Interviewer: The target is a DUF3343 domain-containing protein from Clostridium: MDKYYILVFNNTHEAMKAESVCKSEKIKPTMMPTPSYITKSCGISLKVDEIQFKNVKELINNEKFTIKSIYLKDKTSYCEVSI

The starting nanobody, numbered sequentially along its chain, is: EVQLLESGGGLVQAGDSLRLSCAASGRSISDYSMGWFRQAPGKEREFVAAIRRRAGDTYYADSVKGRFTISRDNAKNTVYLQMNSLKPEDTAIYYCAAIRSVLVSALLNPGKYEYWGQGTQVTVSS

Modelled complex:
């Protein structure tokens, strides 16, 4: 699968909280370095595959954790995603 | 569907305080993140302050941090901007805006907001 979502945070506390909430909901995000094209953000991001993103979106919309922005990685392209 | 009406602007002296109000109608603001933006003549509209939908955390532009406070009263369906220690550089039309997103990047971006008020003029003389 070539598509995945990148969850971007303002700080490490937000990233750690998000990982904890996802794990409690049986979602397994992967920690990754924040891509260099995303500025003014925490250096740690979470990768979530396309299949799991539907569940993550619900957690975000219910304000279970704070998040700065979301990007969709599709092969060589990136775009910020609205939810 | 959401209609926003700002009030409380005016002409004040440097160092004075003003409180802006944004009365909403049509829908409850409890389902929206709310923001204040401003635009001075010849400049782009800029972010001032935002308050997140239900969590209620607040965000401020560096230029106003420590001087301005955003707050909301869901029972009155109203958002406020308390502006203290006003400077001539704060002179602008101030706009209230509403957005459904909870993403912090969206709250800071005027291009993401769905509903806007007509604005209220704040003029700070030296």
């Amino acid at each position: 699968m070539d598509k995945y979502y990148i969850l971007v945070f303002n700080n490490t506390h937000e990233a750690m909280k998000a990982e904890s909430v996802c794990k409690s909901e049986k979602i397994k995000p992967t920690m990754m370095p924040t891509p260099s094209y995303i500025t003014k953000s925490c250096g740690i991001s979470l990768k979530v595959d396309e299949i799991q993103f539907k569940n993550v979106k619900e957690l975000i919309n219910n304000e279970k954790f704070t998040i700065k922005s979301i990007y969709l990685k599709d092969k060589t392209s990136y775009c910020e995603v609205s939810i | 569907e959401v209609q926003l009406l700002e009030s409380g602007g005016g002409l004040v002296q440097a160092g004075d305080s003003l409180r802006l109000s944004c009365a909403a109608s049509g829908r409850s603001i409890s389902d929206y993140s709310m923001g204040w933006f401003r635009q001075a003549p010849g400049k782009e509209r800029e972010f001032v302050a935002a308050i997140r939908r239900r969590a209620g955390d607040t965000y401020y532009a560096d230029s106003v941090k420590g001087r301005f406070t955003i707050s909301r009263d869901n029972a009155k369906n109203t958002v406020y901007l308390q502006m203290n220690s006003l400077k001539p550089e704060d002179t602008a039309i101030y706009y209230c805006a509403a957005i459904r997103s909870v993403l912090v990047s969206a709250l800071l971006n005027p291009g993401k907001y769905e509903y806007w008020g007509q604005g209220t003029q704040v003029t700070v003389s030296s």

Designer: Every structure and change in binding discussed here is predicted rather than measured.

Interviewer: In the nanobody, Arg52 of CDR2 hydrogen-bonds to and rests against target Thr66, while Ser28 in CDR1 and Ile99 in CDR3 make no steady contact. Could Ser28Thr, Arg52Asn and Ile99Thr give a tighter hold?

Designer: No, the predicted hold is far looser, with no reliable binding pose. Asparagine may be too short to replace arginine, but the other mutations could share the blame.

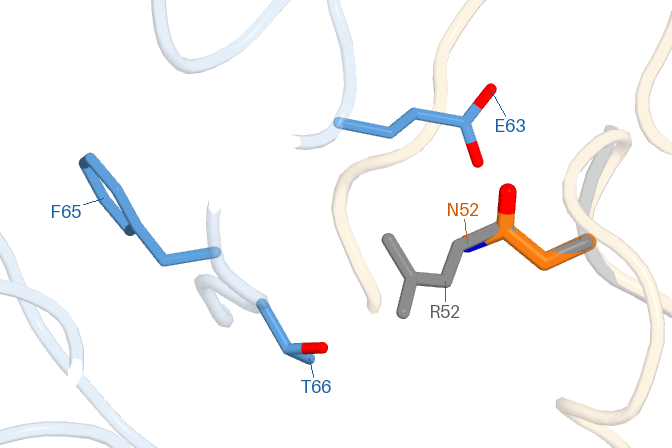
Arg52Asn laid onto the earlier pose near target Glu63 and Thr66, with the old side chain gray, the new orange and target residues blue. Dashes in these pictures mark polar contacts in a single prediction; the description keeps to bonds found in a majority of the models.

Interviewer: I only have budget for improvements. Do Arg52Leu and Arg54Lys qualify? Arg54, also in CDR2, lies against target Glu63 and hydrogen-bonds to it through its backbone.

Designer: They don't; predicted binding drops sharply, and the complex becomes uncertain. Lysine keeps the charge, so I suspect leucine, whose side chain cannot hydrogen-bond.

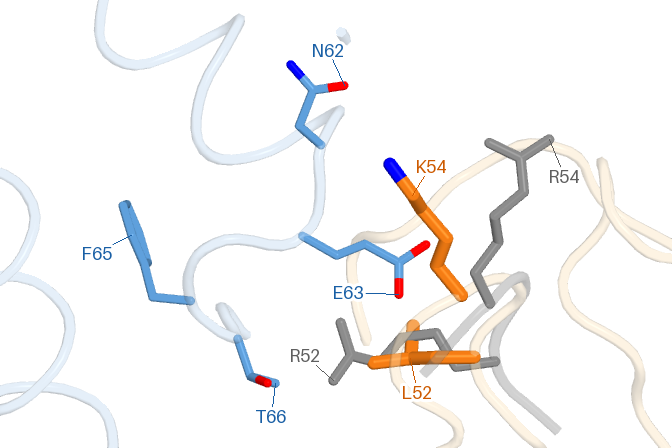
Arg52Leu and Arg54Lys near target Glu63 and Thr66.

Interviewer: Leu103 in CDR3 nestles against target Ile70 and Ile83. Verdict on Leu103Met?

Designer: Neutral, as predicted binding goes. Methionine keeps those contacts and adds target Ser69, so this greasy patch seems to accept either hydrophobic chain. The starting design stays.

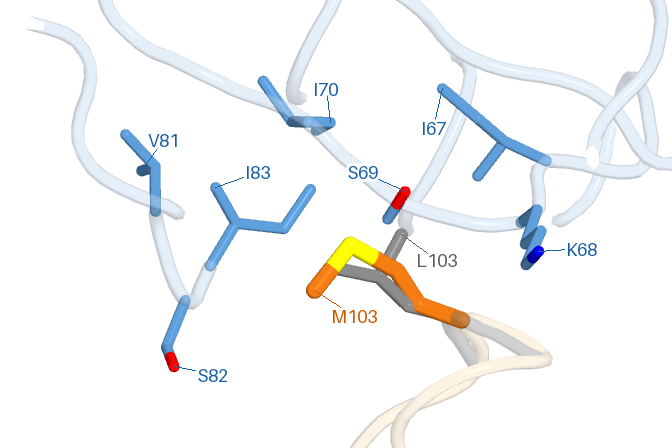
Leu103Met beside target Ser69, Ile70 and Ile83.

Interviewer: Ala55's backbone in CDR2 bonds to target Glu63. Val104 in CDR3 pairs backbones with target Ile67 and Lys68, and leans on the latter. Evaluate Ala55Asn, Leu103Gln and Val104Arg: better, worse or equivalent?

Designer: A much worse predicted binder, without a dependable pose. Glutamine brings polarity to the greasy patch and arginine brings positive charge near a lysine; either might contribute.

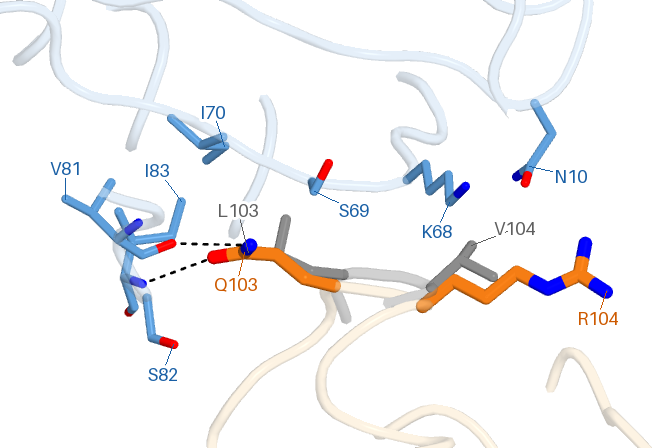
Leu103Gln and Val104Arg near target Lys68, Ile70 and Ile83.

Interviewer: Might Val104Thr alone, at that backbone pairing, be expected to bind more poorly?

Designer: No, it should bind better, and it becomes the best design so far. Threonine keeps the pairing and adds hydrogen bonds to target Asn10 and the Ile67 backbone. A hydroxyl on a valine-like shape apparently helps, although the nanobody's Arg52 loses its grip on target Thr66.

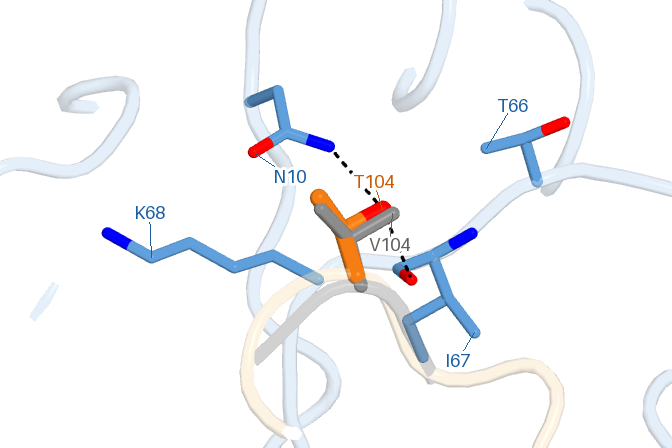
Val104Thr beside target Asn10, Ile67 and Lys68.

Interviewer: Arg53 in CDR2 bonds to the backbone of target Asn61 and forms a salt bridge with Glu63. Could Arg53Pro, with Leu103Tyr and Thr104Leu at the CDR3 contacts, tighten the hold?

Designer: No, the modelled hold is far looser and the placement unreliable. Proline cannot make arginine's bonds, tyrosine is bulky and leucine lacks threonine's hydroxyl, but their effects cannot be separated.

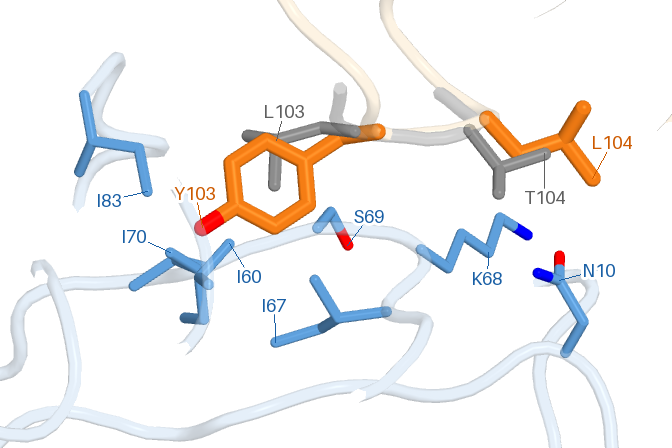
Leu103Tyr and Thr104Leu laid onto the earlier pose near target Asn10, Lys68 and Ile70.

Interviewer: Arg52 now only grazes target Glu63, Thr66 and Ile67. Does Arg52Ser earn a place in my budget?

Designer: It doesn't; predicted binding goes down. Serine hydrogen-bonds to target Glu63, but the nanobody's Arg53 loses its salt bridge and its Asp57 comes close to that glutamate. Removing a positive charge may leave the acidic neighbors poorly balanced.

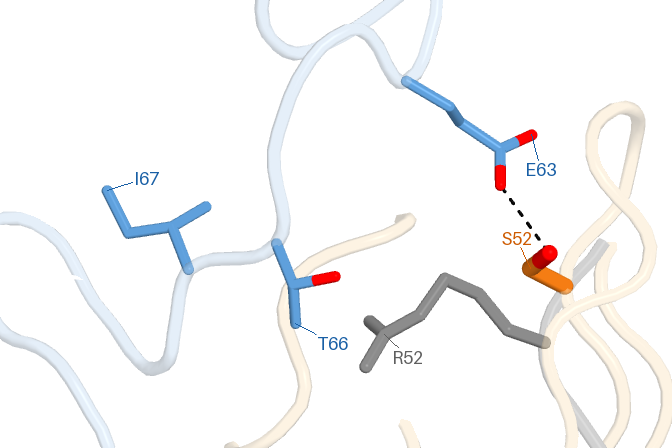
Arg52Ser near target Glu63, Thr66 and Ile67.

Interviewer: Verdict on Arg54Lys, Asp57Tyr and Ser105Ala? Arg54 contacts target Glu63, and Asp57 in CDR2 brushes Thr66. Ser105 in CDR3 pairs backbones with target Lys68, with further bonds to that backbone and Glu80.

Designer: Beneficial in the prediction, making this the best design so far. Lys54 keeps arginine's contacts, Tyr57 only skims target Thr66, and Ala105 keeps the pairing without serine's extra bonds. Thr104 loses some contacts, but Arg52 bonds to target Thr66 again and forms a salt bridge with Glu63. Removing aspartate's charge may help, though no mutation can take sole credit.

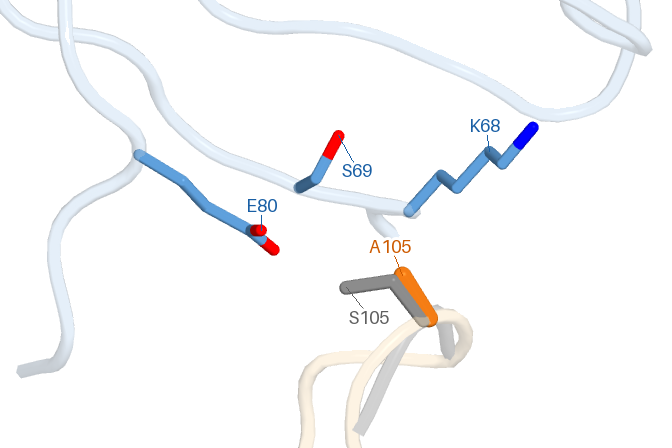
Ser105Ala near target Lys68, Ser69 and Glu80.

Interviewer: Given Tyr57's faint contact with target Thr66, evaluate Tyr57Arg: better, worse or equivalent?

Designer: A far worse predicted binder. Arginine finds no steady partner, and the contacts don't explain so large a loss.

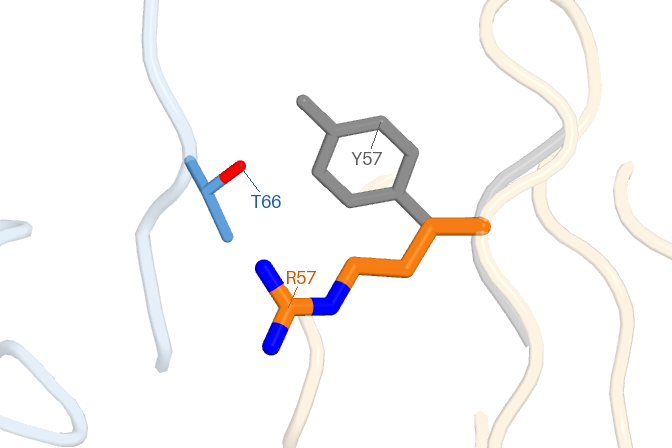
Tyr57Arg near target Thr66.

Interviewer: Lys54 lies against target Glu63, Tyr59 in CDR2 grazes Thr66, and Leu103 meets Ile70 and Ile83. Might Lys54Asn, Tyr59Gln and Leu103Val bind more poorly?

Designer: Yes, poorer binding is expected. Asn54 keeps only the backbone bond, Gln59 has no lasting contact, and Val103 trades target Ile70 for Lys68. Shorter side chains may cover the surface less well.

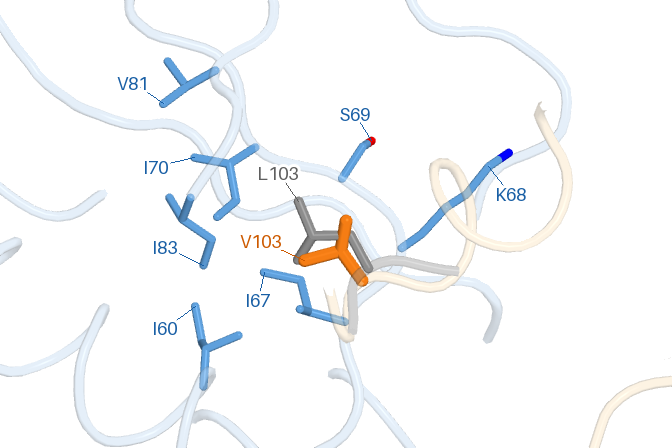
Leu103Val near target Lys68, Ile70 and Ile83.

Interviewer: Thr104 still bonds to target Asn10 and pairs with Ile67 and Lys68. Could reverting with Thr104Val tighten the hold?

Designer: No, the predicted hold stays similar, so threonine remains. Valine loses the bond to target Asn10 but keeps the pairing, suggesting the hydroxyl is dispensable in this background.

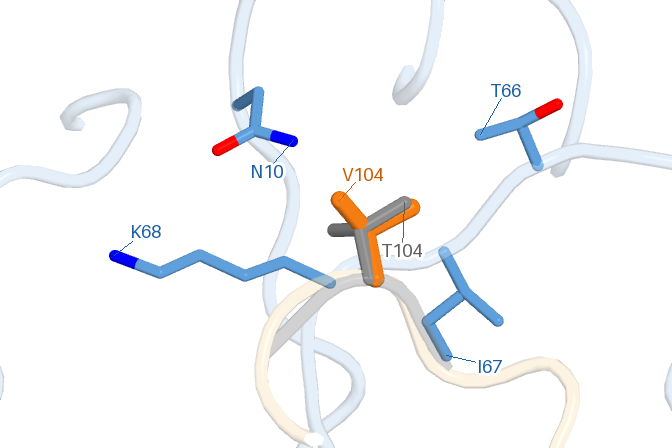
Thr104Val near target Asn10, Ile67 and Lys68.

Interviewer: Arg53 bonds to the backbone of target Asn61, and Val102 in CDR3 sits against Ile60 and Glu63. Is Arg53His with Val102Gly and Thr104Val worth funding?

Designer: No; predicted binding falls steeply, with no convincing pose. Thr104Val was neutral alone, which points toward histidine's shorter reach or glycine's missing side chain.

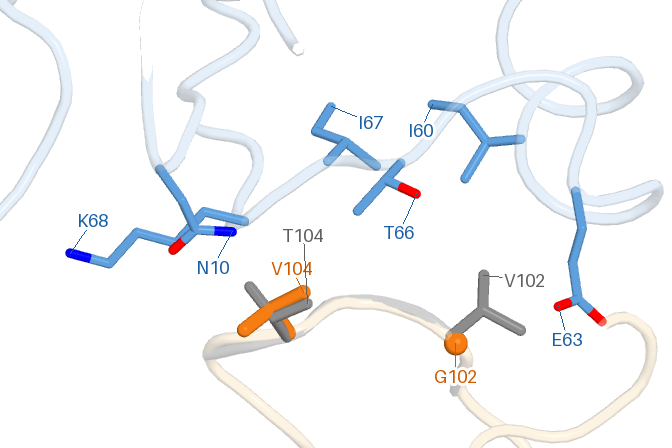
Val102Gly and Thr104Val laid onto the earlier pose near target Ile60, Glu63 and Lys68.

Interviewer: Verdict on Val102Arg alone, at that contact with target Ile60 and Glu63?

Designer: Strongly detrimental in the prediction, leaving the binding mode unresolved. Despite the nearby glutamate, this spot probably needs a compact hydrophobic group.

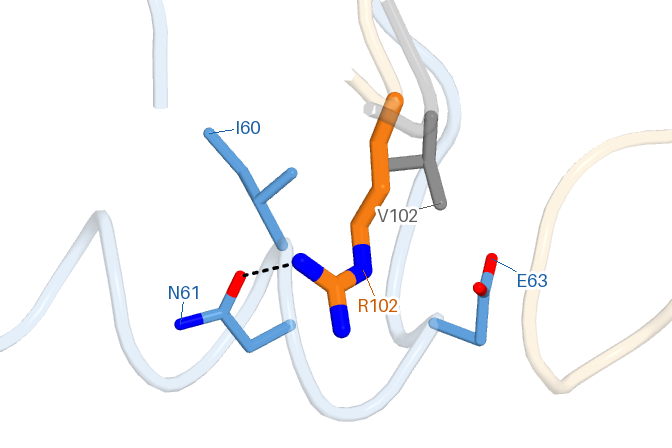
Val102Arg near target Ile60, Asn61 and Glu63.

Interviewer: Evaluate Thr104Asn, where threonine bonds to target Asn10 and pairs backbones: better, worse or equivalent?

Designer: A much worse predicted binder, with no trustworthy pose. Threonine and valine branch at the beta carbon, which favors an extended backbone. Asparagine doesn't, so it may undermine the pairing.

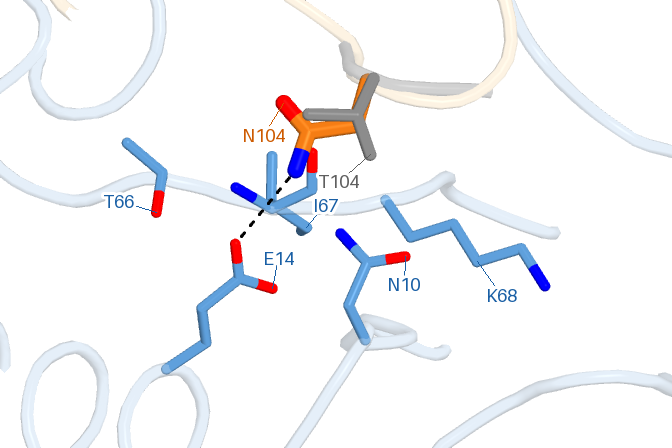
Thr104Asn near target Asn10, Ile67 and Lys68.

Interviewer: Might Ala55Val and Thr104Ile bind more poorly? They replace residues that bond to target Glu63 and Asn10, respectively.

Designer: No, they should bind better, giving the best design so far. Both bonds go, but Val55 rests against target Glu63, and Ile104 keeps the pairing while pressing on Thr66, Ile67 and Lys68. Isoleucine is also beta-branched, and added nonpolar contact from either mutation could explain the gain.

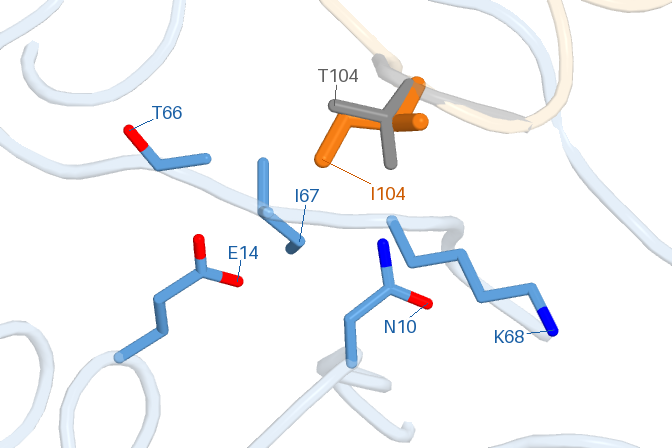
Thr104Ile beside target Thr66, Ile67 and Lys68.

Interviewer: Arg52 engages target Glu63 and Thr66, while Arg100 in CDR3 has no steady partner. Could Arg52Gly and Arg100Glu tighten the hold?

Designer: No, the predicted hold is looser. Gly52 hardly reaches target Glu63, Glu100 stays unengaged, and Ile104 slips off target Thr66. New contacts from the nanobody's Arg53 and Lys54 apparently cannot replace the lost salt bridge and hydrogen bond.

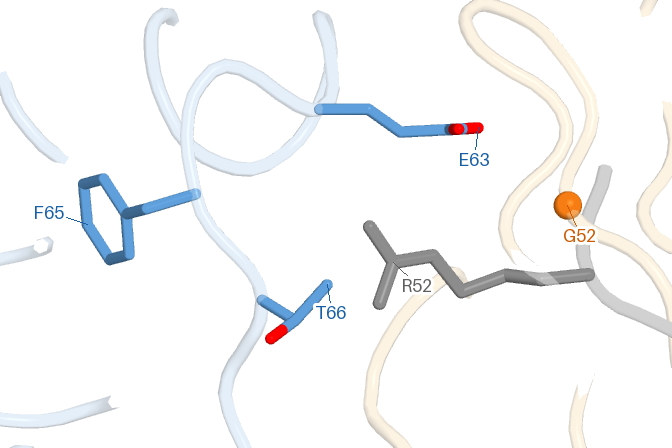
Arg52Gly near target Glu63 and Thr66.

Interviewer: Tyr57 skims target Thr66, and Lys112 in CDR3 skims Ser82. Do Tyr57Thr and Lys112His qualify for my budget?

Designer: They don't; predicted binding drops greatly. Neither new residue makes steady contact. Tyrosine might support the loop's shape, since replacing it alone also hurt, but the contacts leave this unexplained.

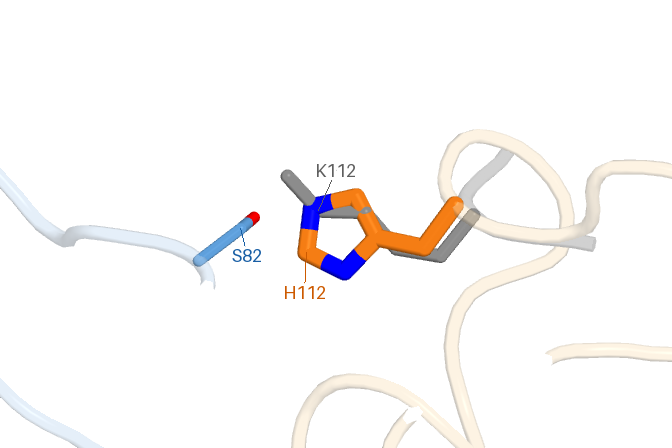
Lys112His near target Ser82.

Interviewer: Verdict on Arg52His, Val102Ile and Leu103Gln? The old residues contact target Glu63 and Thr66, Ile60 and Glu63, and Ile70 and Ile83, respectively.

Designer: Heavily detrimental by prediction, with no settled pose. Losing arginine's charge and putting a polar group against the isoleucines are plausible causes; Val102Ile cannot be judged separately.

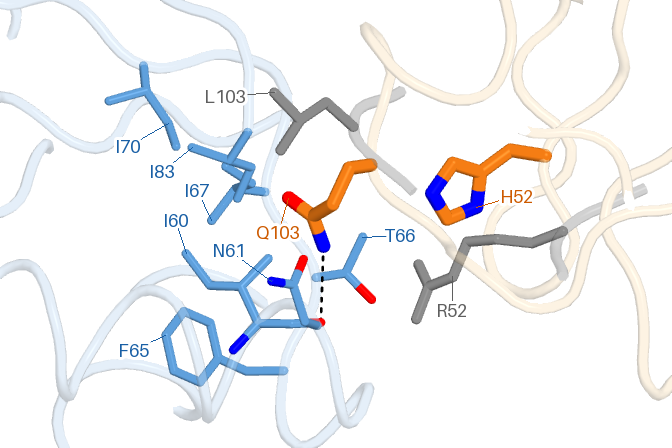
Arg52His and Leu103Gln near target Thr66, Ile70 and Ile83.

Interviewer: Evaluate Arg52Ile and Ile104Val: better, worse or equivalent? Both old residues touch target Thr66, with Arg52 also bridging to Glu63 and Ile104 lying along Ile67 and Lys68.

Designer: A far worse predicted binder. Ile52 only brushes target Thr66, and Val104 keeps the pairing but leans only on Lys68. The nanobody's Arg53 regains its salt bridge to target Glu63, apparently too little to offset these losses.

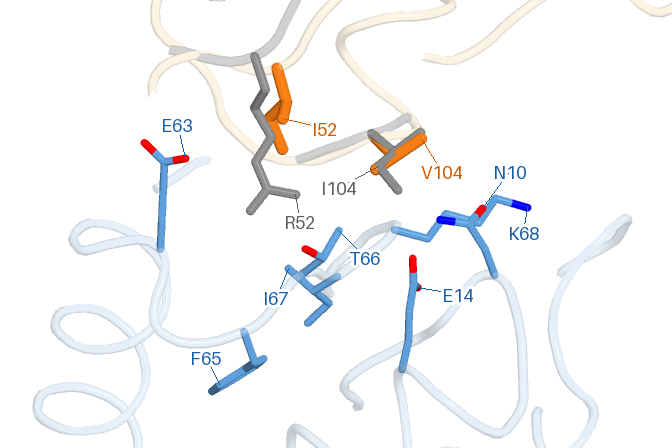
Arg52Ile and Ile104Val near target Glu63, Thr66 and Lys68.

Interviewer: Which design is best overall?

Designer: The one carrying Arg54Lys, Ala55Val, Asp57Tyr, Val104Ile and Ser105Ala. It is predicted to bind far better than the start, with a confidently modelled interface: EVQLLESGGGLVQAGDSLRLSCAASGRSISDYSMGWFRQAPGKEREFVAAIRRKVGYTYYADSVKGRFTISRDNAKNTVYLQMNSLKPEDTAIYYCAAIRSVLIAALLNPGKYEYWGQGTQVTVSS

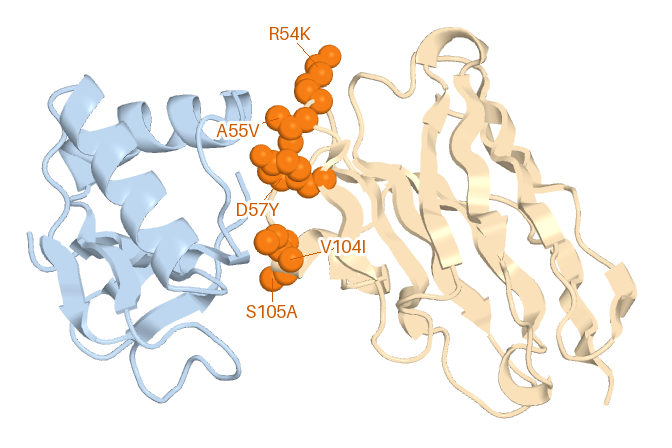
The final complex, target pale blue and nanobody pale orange, with side chains that differ from the start as orange spheres.

Interviewer: What does this target want from a binder?

Designer: The predictions favor a CDR3 whose positions 104 and 105 pair backbones with target Ile67 and Lys68. Position 104 suits a beta-branched residue, isoleucine in the best design, and alanine suffices at 105. Beside them, they favor compact Val102 against target Ile60, and leucine or methionine at 103 against Ile70 and Ile83.

In CDR2, they favor Arg52 engaging target Glu63 and Thr66, Arg53 reaching the Asn61 backbone, and Lys54 and Val55 resting against Glu63. Tyr57 is worth keeping despite its faint contact. They argue against replacing Arg52, and against arginine at 57 or 102 and asparagine at 104. Glutamine at 103 also looks unfavorable, though it appears only alongside other mutations.